The surface covered by the binder ran along an exposed β-strand of the target and across the neighboring helices and loops, offering backbone hydrogen bonds beside a patch of largely nonpolar side chains. The target was a bacterial protein annotated as "N-terminal of MaoC-like dehydratase domain-containing protein", and the binder was an 86-residue minibinder.

Target sequence: MTSNNSESINYETLSSGDIVSKRSYVIDEKIVNDYLLSTQDTNSKKLTSSIPSMIIAALGLRGVVNDLKIPGGTLHVGQEISFTSSVSIGETLQCEAHLISNTVRKDWRFISVGIKVRNKNNTLIMEGKSSIMLPA

Starting binder sequence: MLRIRTEYDPDDDILFVTLKDGDRIVKLRIDLSGDEPEVEILYKSDPDVKIEVKVSEITFLGLRITNVKIIFDDGDEYVLHFLLFI

Each step made one or more swaps in the parent sequence, the best binder up to that point. All structures, and every gain, loss or lack of change in binding, were computational estimates rather than measurements.

## Step 1: positions 8, 63 and 69

The swaps were Y to F at position 8, L to A at position 63 and K to N at position 69. Binder Y8 had paired with target V77, L63 had rested on target R62, and K69 had grazed target T39, Q40 and D41. The variant's predicted grip was no tighter or looser than before, and the parent was kept. F8 preserved the pairing, A63 lost contact, and N69 hydrogen-bonded to the backbone of target T39, so gains and losses may have cancelled.

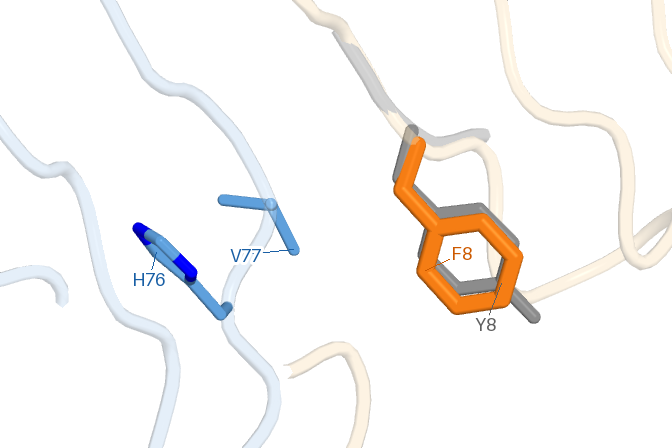
Y to F at position 8 is shown near target H76 and V77, with the old side chain gray, the new one orange and target residues blue. Dashes in these pictures mark polar contacts in a single prediction; the text counts only contacts that most of the models share.

## Step 2: positions 3, 81 and 82

This step combined R to K at position 3, H to K at position 81 and F to H at position 82. Binder R3 had touched target S82, H81 target Y35 and M54, and F82 target H76 and V77. The combination was predicted to be strongly detrimental to binding and was dropped. K3 made little contact, H82 bonded to the backbone of target H76, and K81 kept its neighbors but lost histidine's hydrogen bond to target Y35. That loss, with a charge placed among nonpolar groups, was a plausible but unisolated cause.

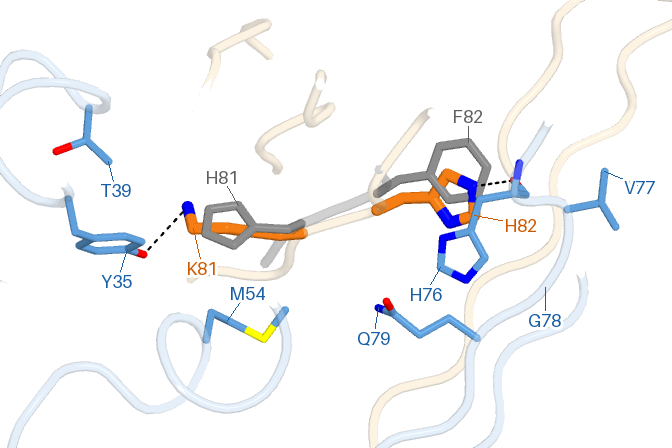
H to K at position 81 and F to H at position 82 are shown with target Y35, T39, M54 and H76 to Q79.

## Step 3: positions 2, 3 and 60

The swaps were L to I at position 2, R to L at position 3 and F to M at position 60. Binder L2 and R3 had lain against target F83 and S82, and F60 among target I31, D34, Y35, I55 and A58. The variant was computed to bind less favorably than the parent and was discarded. L3 still touched target S82, but I2 kept only its backbone bond and M60 reached only target Y35. Thinner nonpolar packing at either site may have been responsible.

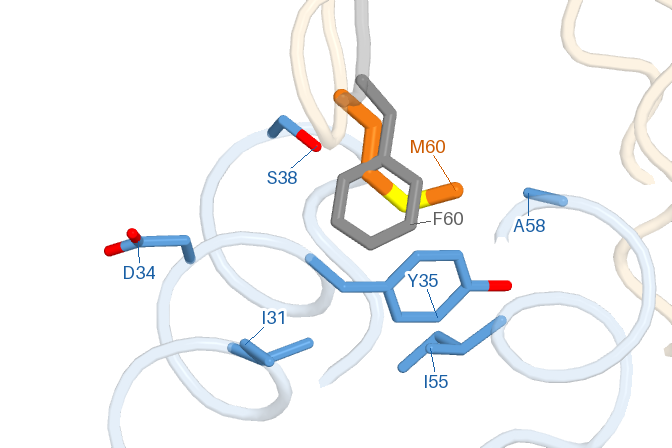
F to M at position 60 is shown with target I31, D34, Y35, S38, I55 and A58.

## Step 4: position 83

L to Y at position 83 replaced a side chain that had touched target L61. The modelled grip was about as tight as before, so the parent stayed. The tyrosine also reached target A58, H76 and Q79 and hydrogen-bonded to the A58 backbone, yet these added contacts brought no evident benefit.

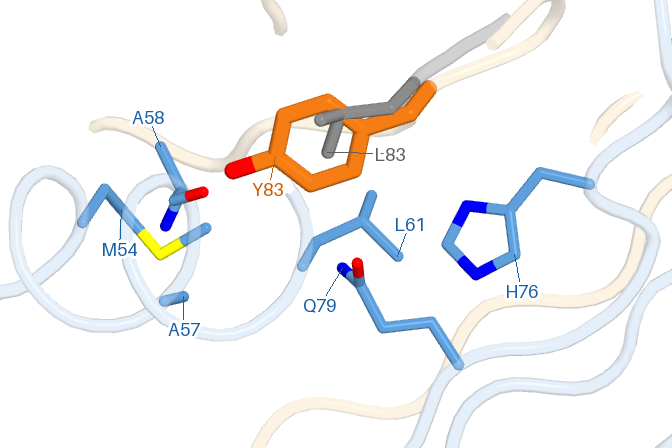
L to Y at position 83 is shown with target M54, A57, A58, L61, H76 and Q79.

## Step 5: positions 63, 79 and 83

This step joined L to F at position 63, V to H at position 79 and L to Y at position 83. The old residues had touched target R62, T39 and L61, respectively. The set was predicted to benefit binding, and the variant became the parent sequence. F63 spread across target L61, R62 and V65, H79 met target D41, and Y83 lay against target A58, L61, H76 and Q79. Because Y83 alone had been neutral, the gain probably required at least one other swap, perhaps through fuller aromatic coverage of the helix.

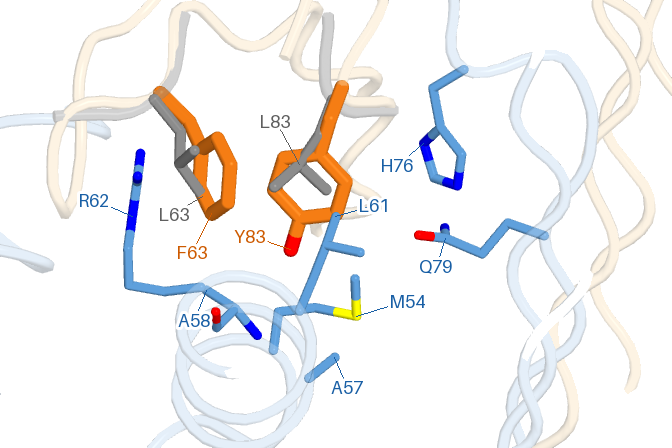
L to Y at position 83 and L to F at position 63 are shown with target residues including A58, L61, R62 and H76.

## Step 6: position 8

Y to L at position 8 altered the residue paired with target V77. The variant was expected to bind as favorably as the parent, which was retained. Leucine preserved both the backbone bond and the packing, suggesting that an aromatic ring was unnecessary here.

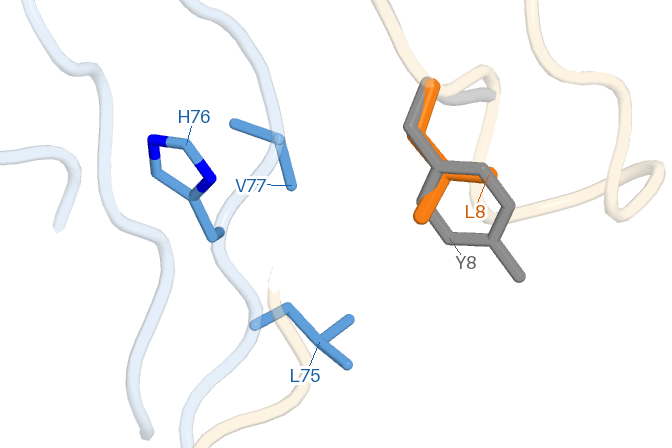
Y to L at position 8 is shown with target L75, H76 and V77.

## Step 7: position 86

I to Y at position 86 changed the terminal residue, which had packed against target V65, I70, T74 and I132 and made backbone bonds to target G73 and T74. The computed grip was essentially unchanged, and the swap was left behind. Y86 only brushed target G72 and G73. New contacts elsewhere, including binder F85 against target L61, may have compensated.

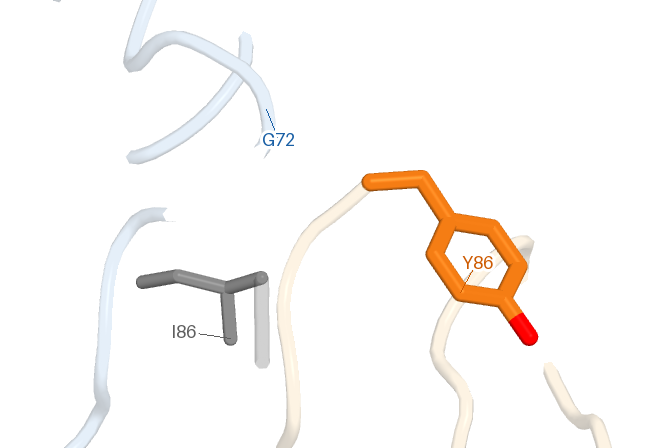
I to Y at position 86 is shown near target G72, with the old binder laid onto the new pose.

## Step 8: position 5

R to K at position 5 replaced an arginine that had formed a salt bridge with target E80. The swap was predicted to be neutral and was not adopted. Lysine lay against that glutamate without the bridge, which therefore seemed to contribute little.

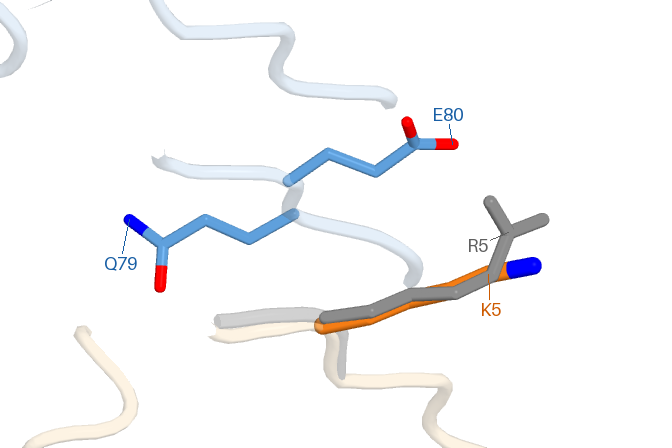
R to K at position 5 is shown with target Q79 and E80.

## Step 9: position 82

F to W at position 82 enlarged a ring that had rested on target H76 and V77. In the modelled complex, the variant bound about as well as the parent, which stayed. Tryptophan bonded to the backbone of target H76 but left V77, apparently an even trade.

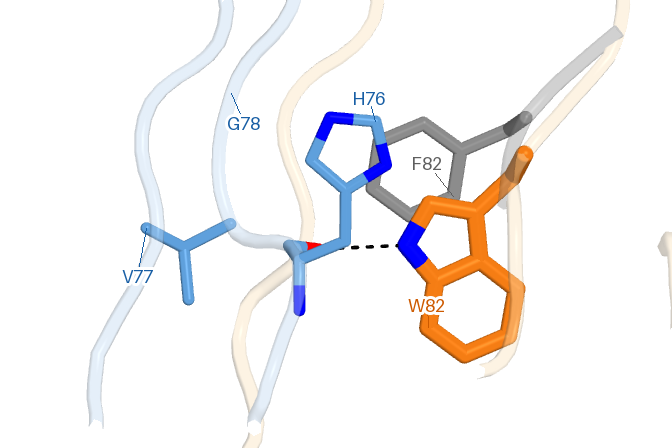
F to W at position 82 is shown with target H76, V77 and G78.

## Step 10: position 86

I to D at position 86 put an acid in place of the isoleucine lying against target V65, I70, T74 and I132. The predicted grip was tighter, and this variant became the parent. D86 scarcely reached target G72 and G73, while binder T6, K69 and E77 gained hydrogen bonds to target Q79, Q40 and T42, respectively. Tyrosine had given up the same packing without benefit, so local contacts did not explain the gain; a charged terminus may simply have been better suited to solvent.

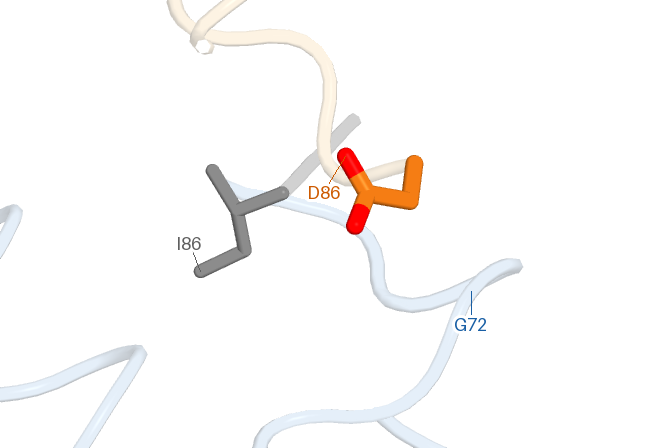
I to D at position 86 is shown near target G72, with the old binder superimposed on the new pose.

## Step 11: position 82

F to R at position 82 removed a ring that now touched only target H76. The swap was computed to be beneficial and was carried forward. Arginine made only glancing contact with that histidine, but the backbone of binder Y83 regained a hydrogen bond to it, and binder F60 gained contact with target D34. The benefit may thus have been indirect.

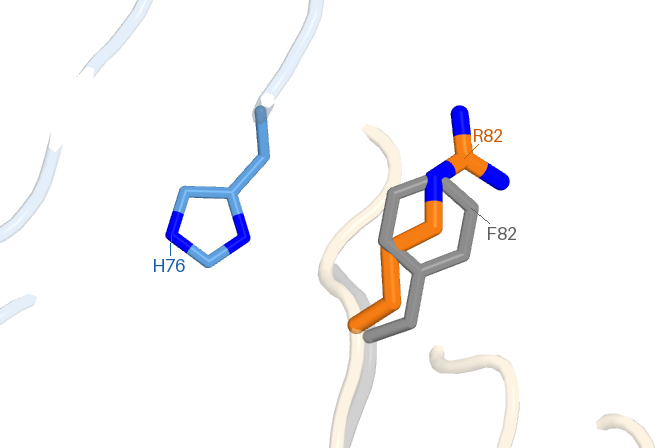
F to R at position 82 is shown with target H76.

## Step 12: positions 63, 74 and 85

The swaps were F to Y at position 63, D to S at position 74 and F to N at position 85. Binder F63 had covered target L61, R62 and V65, D74 had made no lasting contact, and F85 had nestled among target L61, V65, I70, T74, H76 and I132. The variant was predicted to bind less favorably than the parent and was set aside. Y63 and N85 formed new hydrogen bonds, while S74 stayed clear of the target. However, Y63 left target V65 and N85 lost all the ring's packing, suggesting that polar bonds could not replace nonpolar burial here.

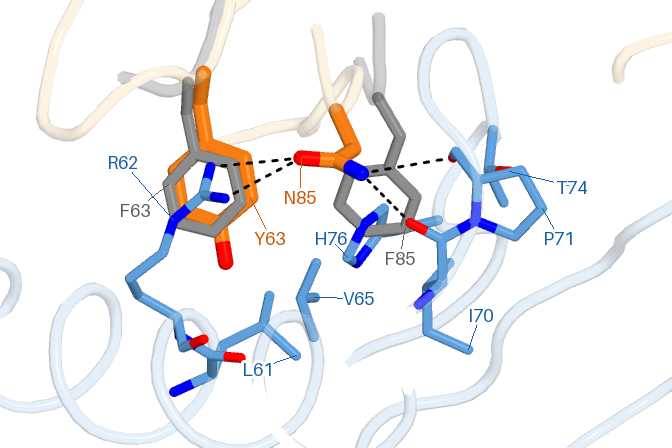
F to N at position 85 and F to Y at position 63 are shown with target L61, R62, V65, I70, P71, T74 and H76.

## Step 13: position 7

E to R at position 7 reversed the charge of a residue that had skimmed target V77 and G78. The expected grip was neither tighter nor looser, and the parent stood. Arginine remained just as peripheral, which probably explained the tolerance.

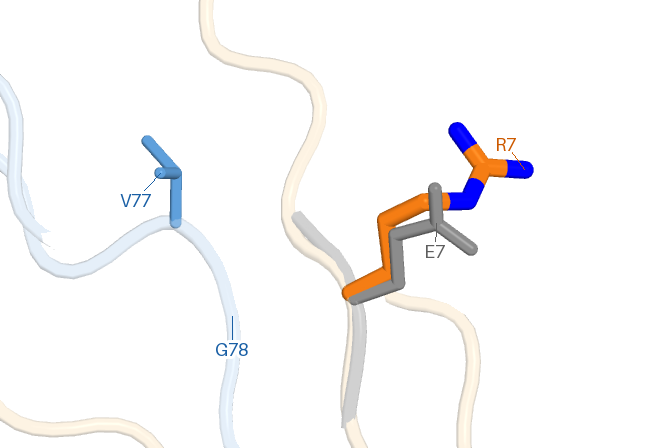
E to R at position 7 is shown with target V77 and G78.

## Step 14: position 3

R to K at position 3, now made alone, changed the residue resting on target S82. It was predicted to be neutral and was not kept. Lysine held the same contact, which pointed to position 81 or 82 as the source of the loss in step 2, although the parent had since changed.

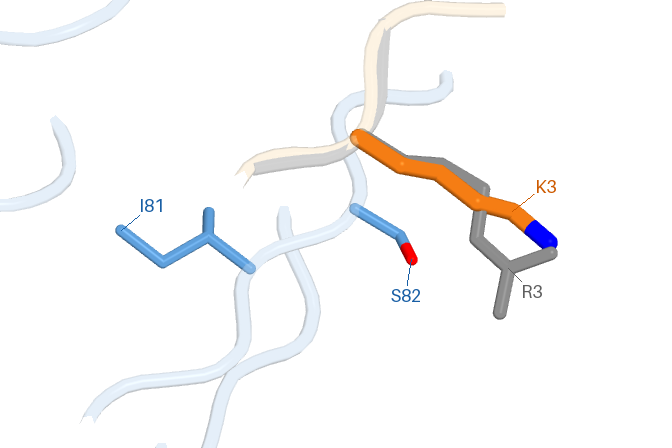
R to K at position 3 is shown with target I81 and S82.

## Step 15: position 59

T to H at position 59 replaced a residue whose backbone had bonded to target S38. The variant was computed to bind as favorably as the parent, which remained in place. Histidine merely grazed that serine, so the bond appeared dispensable.

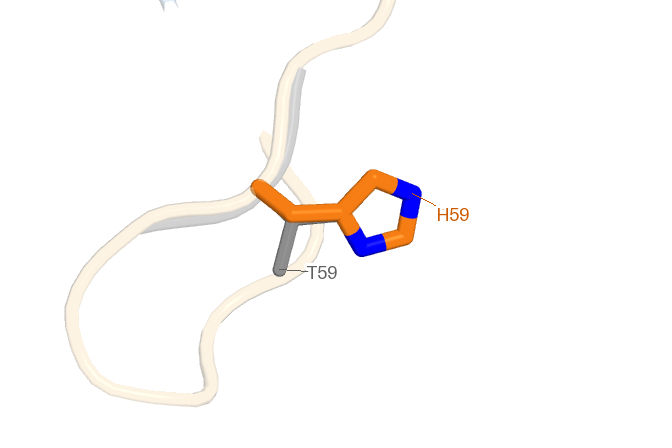
T to H at position 59 is shown, with no target residue near enough to draw.

## Step 16: position 58

I to V at position 58 shortened a side chain lying on target S38. The modelled grip stayed about the same, as did the parent sequence. Valine touched target S38 and T39, so a smaller branched residue seemed sufficient.

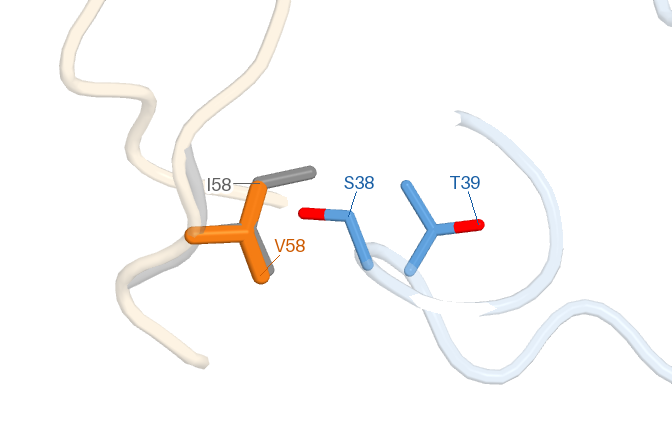
I to V at position 58 is shown with target S38 and T39.

## Step 17: positions 60, 82 and 85

This step combined F to I at position 60, R to M at position 82 and F to L at position 85. Binder F60 had filled the site around target Y35, R82 had brushed target H76, and F85 had occupied the patch around target V65. The set was predicted to be detrimental and was dropped. M82 remained marginal, I60 touched only target Y35, and L85 lost target L61, I70 and I132. The aliphatic residues probably filled these sites less well than rings, though no swap was isolated.

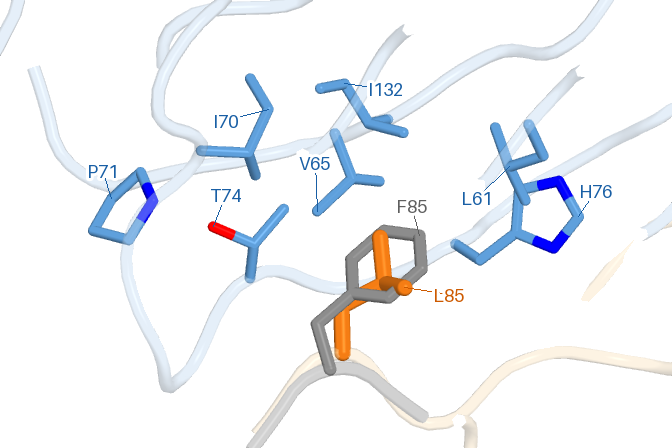
F to L at position 85 is shown with target L61, V65, I70, P71, T74, H76 and I132.

## Step 18: position 79

H to Q at position 79 changed a residue that by then rested on target T39. In the modelled complex, the variant matched the parent, and it was not taken further. Glutamine made the same contact, implying no particular need for the ring.

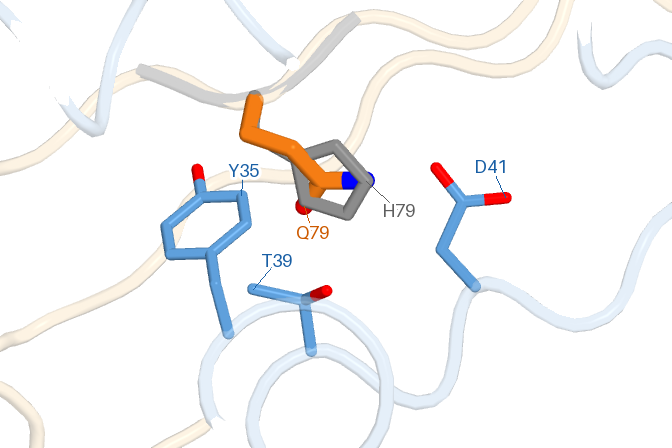
H to Q at position 79 is shown with target Y35, T39 and D41.

## Step 19: position 3

R to Q at position 3 removed the charge beside target S82. The predicted grip was no tighter or looser, and the parent was retained. Glutamine kept the packing and added a hydrogen bond to the serine, which may only have replaced one to water.

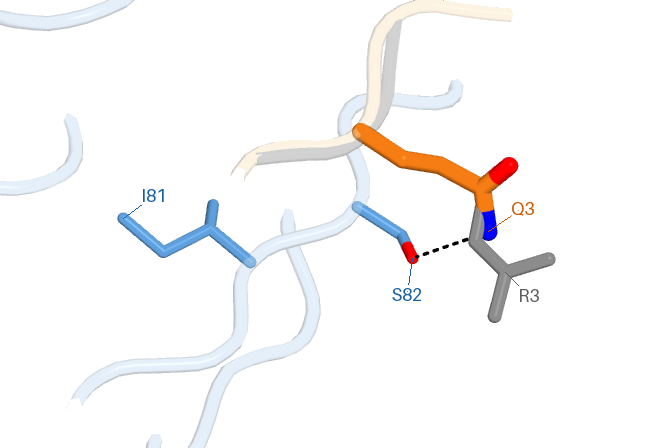
R to Q at position 3 is shown with target I81 and S82.

## The resulting design

The best design, reached in step 11, carried F63, H79, R82, Y83 and D86. It was predicted to bind far better than the starting sequence, and its interface was modelled with confidence.

Final binder sequence: MLRIRTEYDPDDDILFVTLKDGDRIVKLRIDLSGDEPEVEILYKSDPDVKIEVKVSEITFLGFRITNVKIIFDDGDEYHLHRYLFD

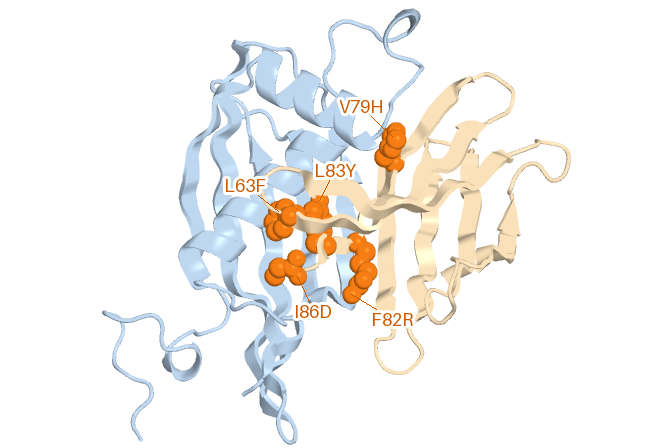
The whole final complex is shown with the target pale blue, the binder pale orange and side chains that differ from the start as orange spheres.

## What the predictions favored

The favored binder paired its first strand with the target's, through backbone bonds from positions 2, 4, 6 and 8 to target F83, I81, Q79 and V77. Side chains at binder positions 3, 5, 7 and 8 tolerated the single swaps tried, as did those at 58, 59 and 79.

Beside this strand, the predictions favored phenylalanine at binder position 60 against target I31, Y35, I55 and A58, at 63 against target L61, R62 and V65, and at 85 against target V65, I70 and I132. Binder H81 supplied a hydrogen bond to target Y35, and Y83 covered target A58, L61 and H76, although these preferences all rested on combined swaps. Single swaps supported two charged residues at the rim, arginine at 82 and aspartate at 86, where larger aromatics gave no predicted gain.

The changes to avoid, again judged from combinations, were smaller or more polar replacements for the packed phenylalanines and lysine at 81 together with histidine at 82. Extra hydrogen bonds alone did not reliably improve predicted binding.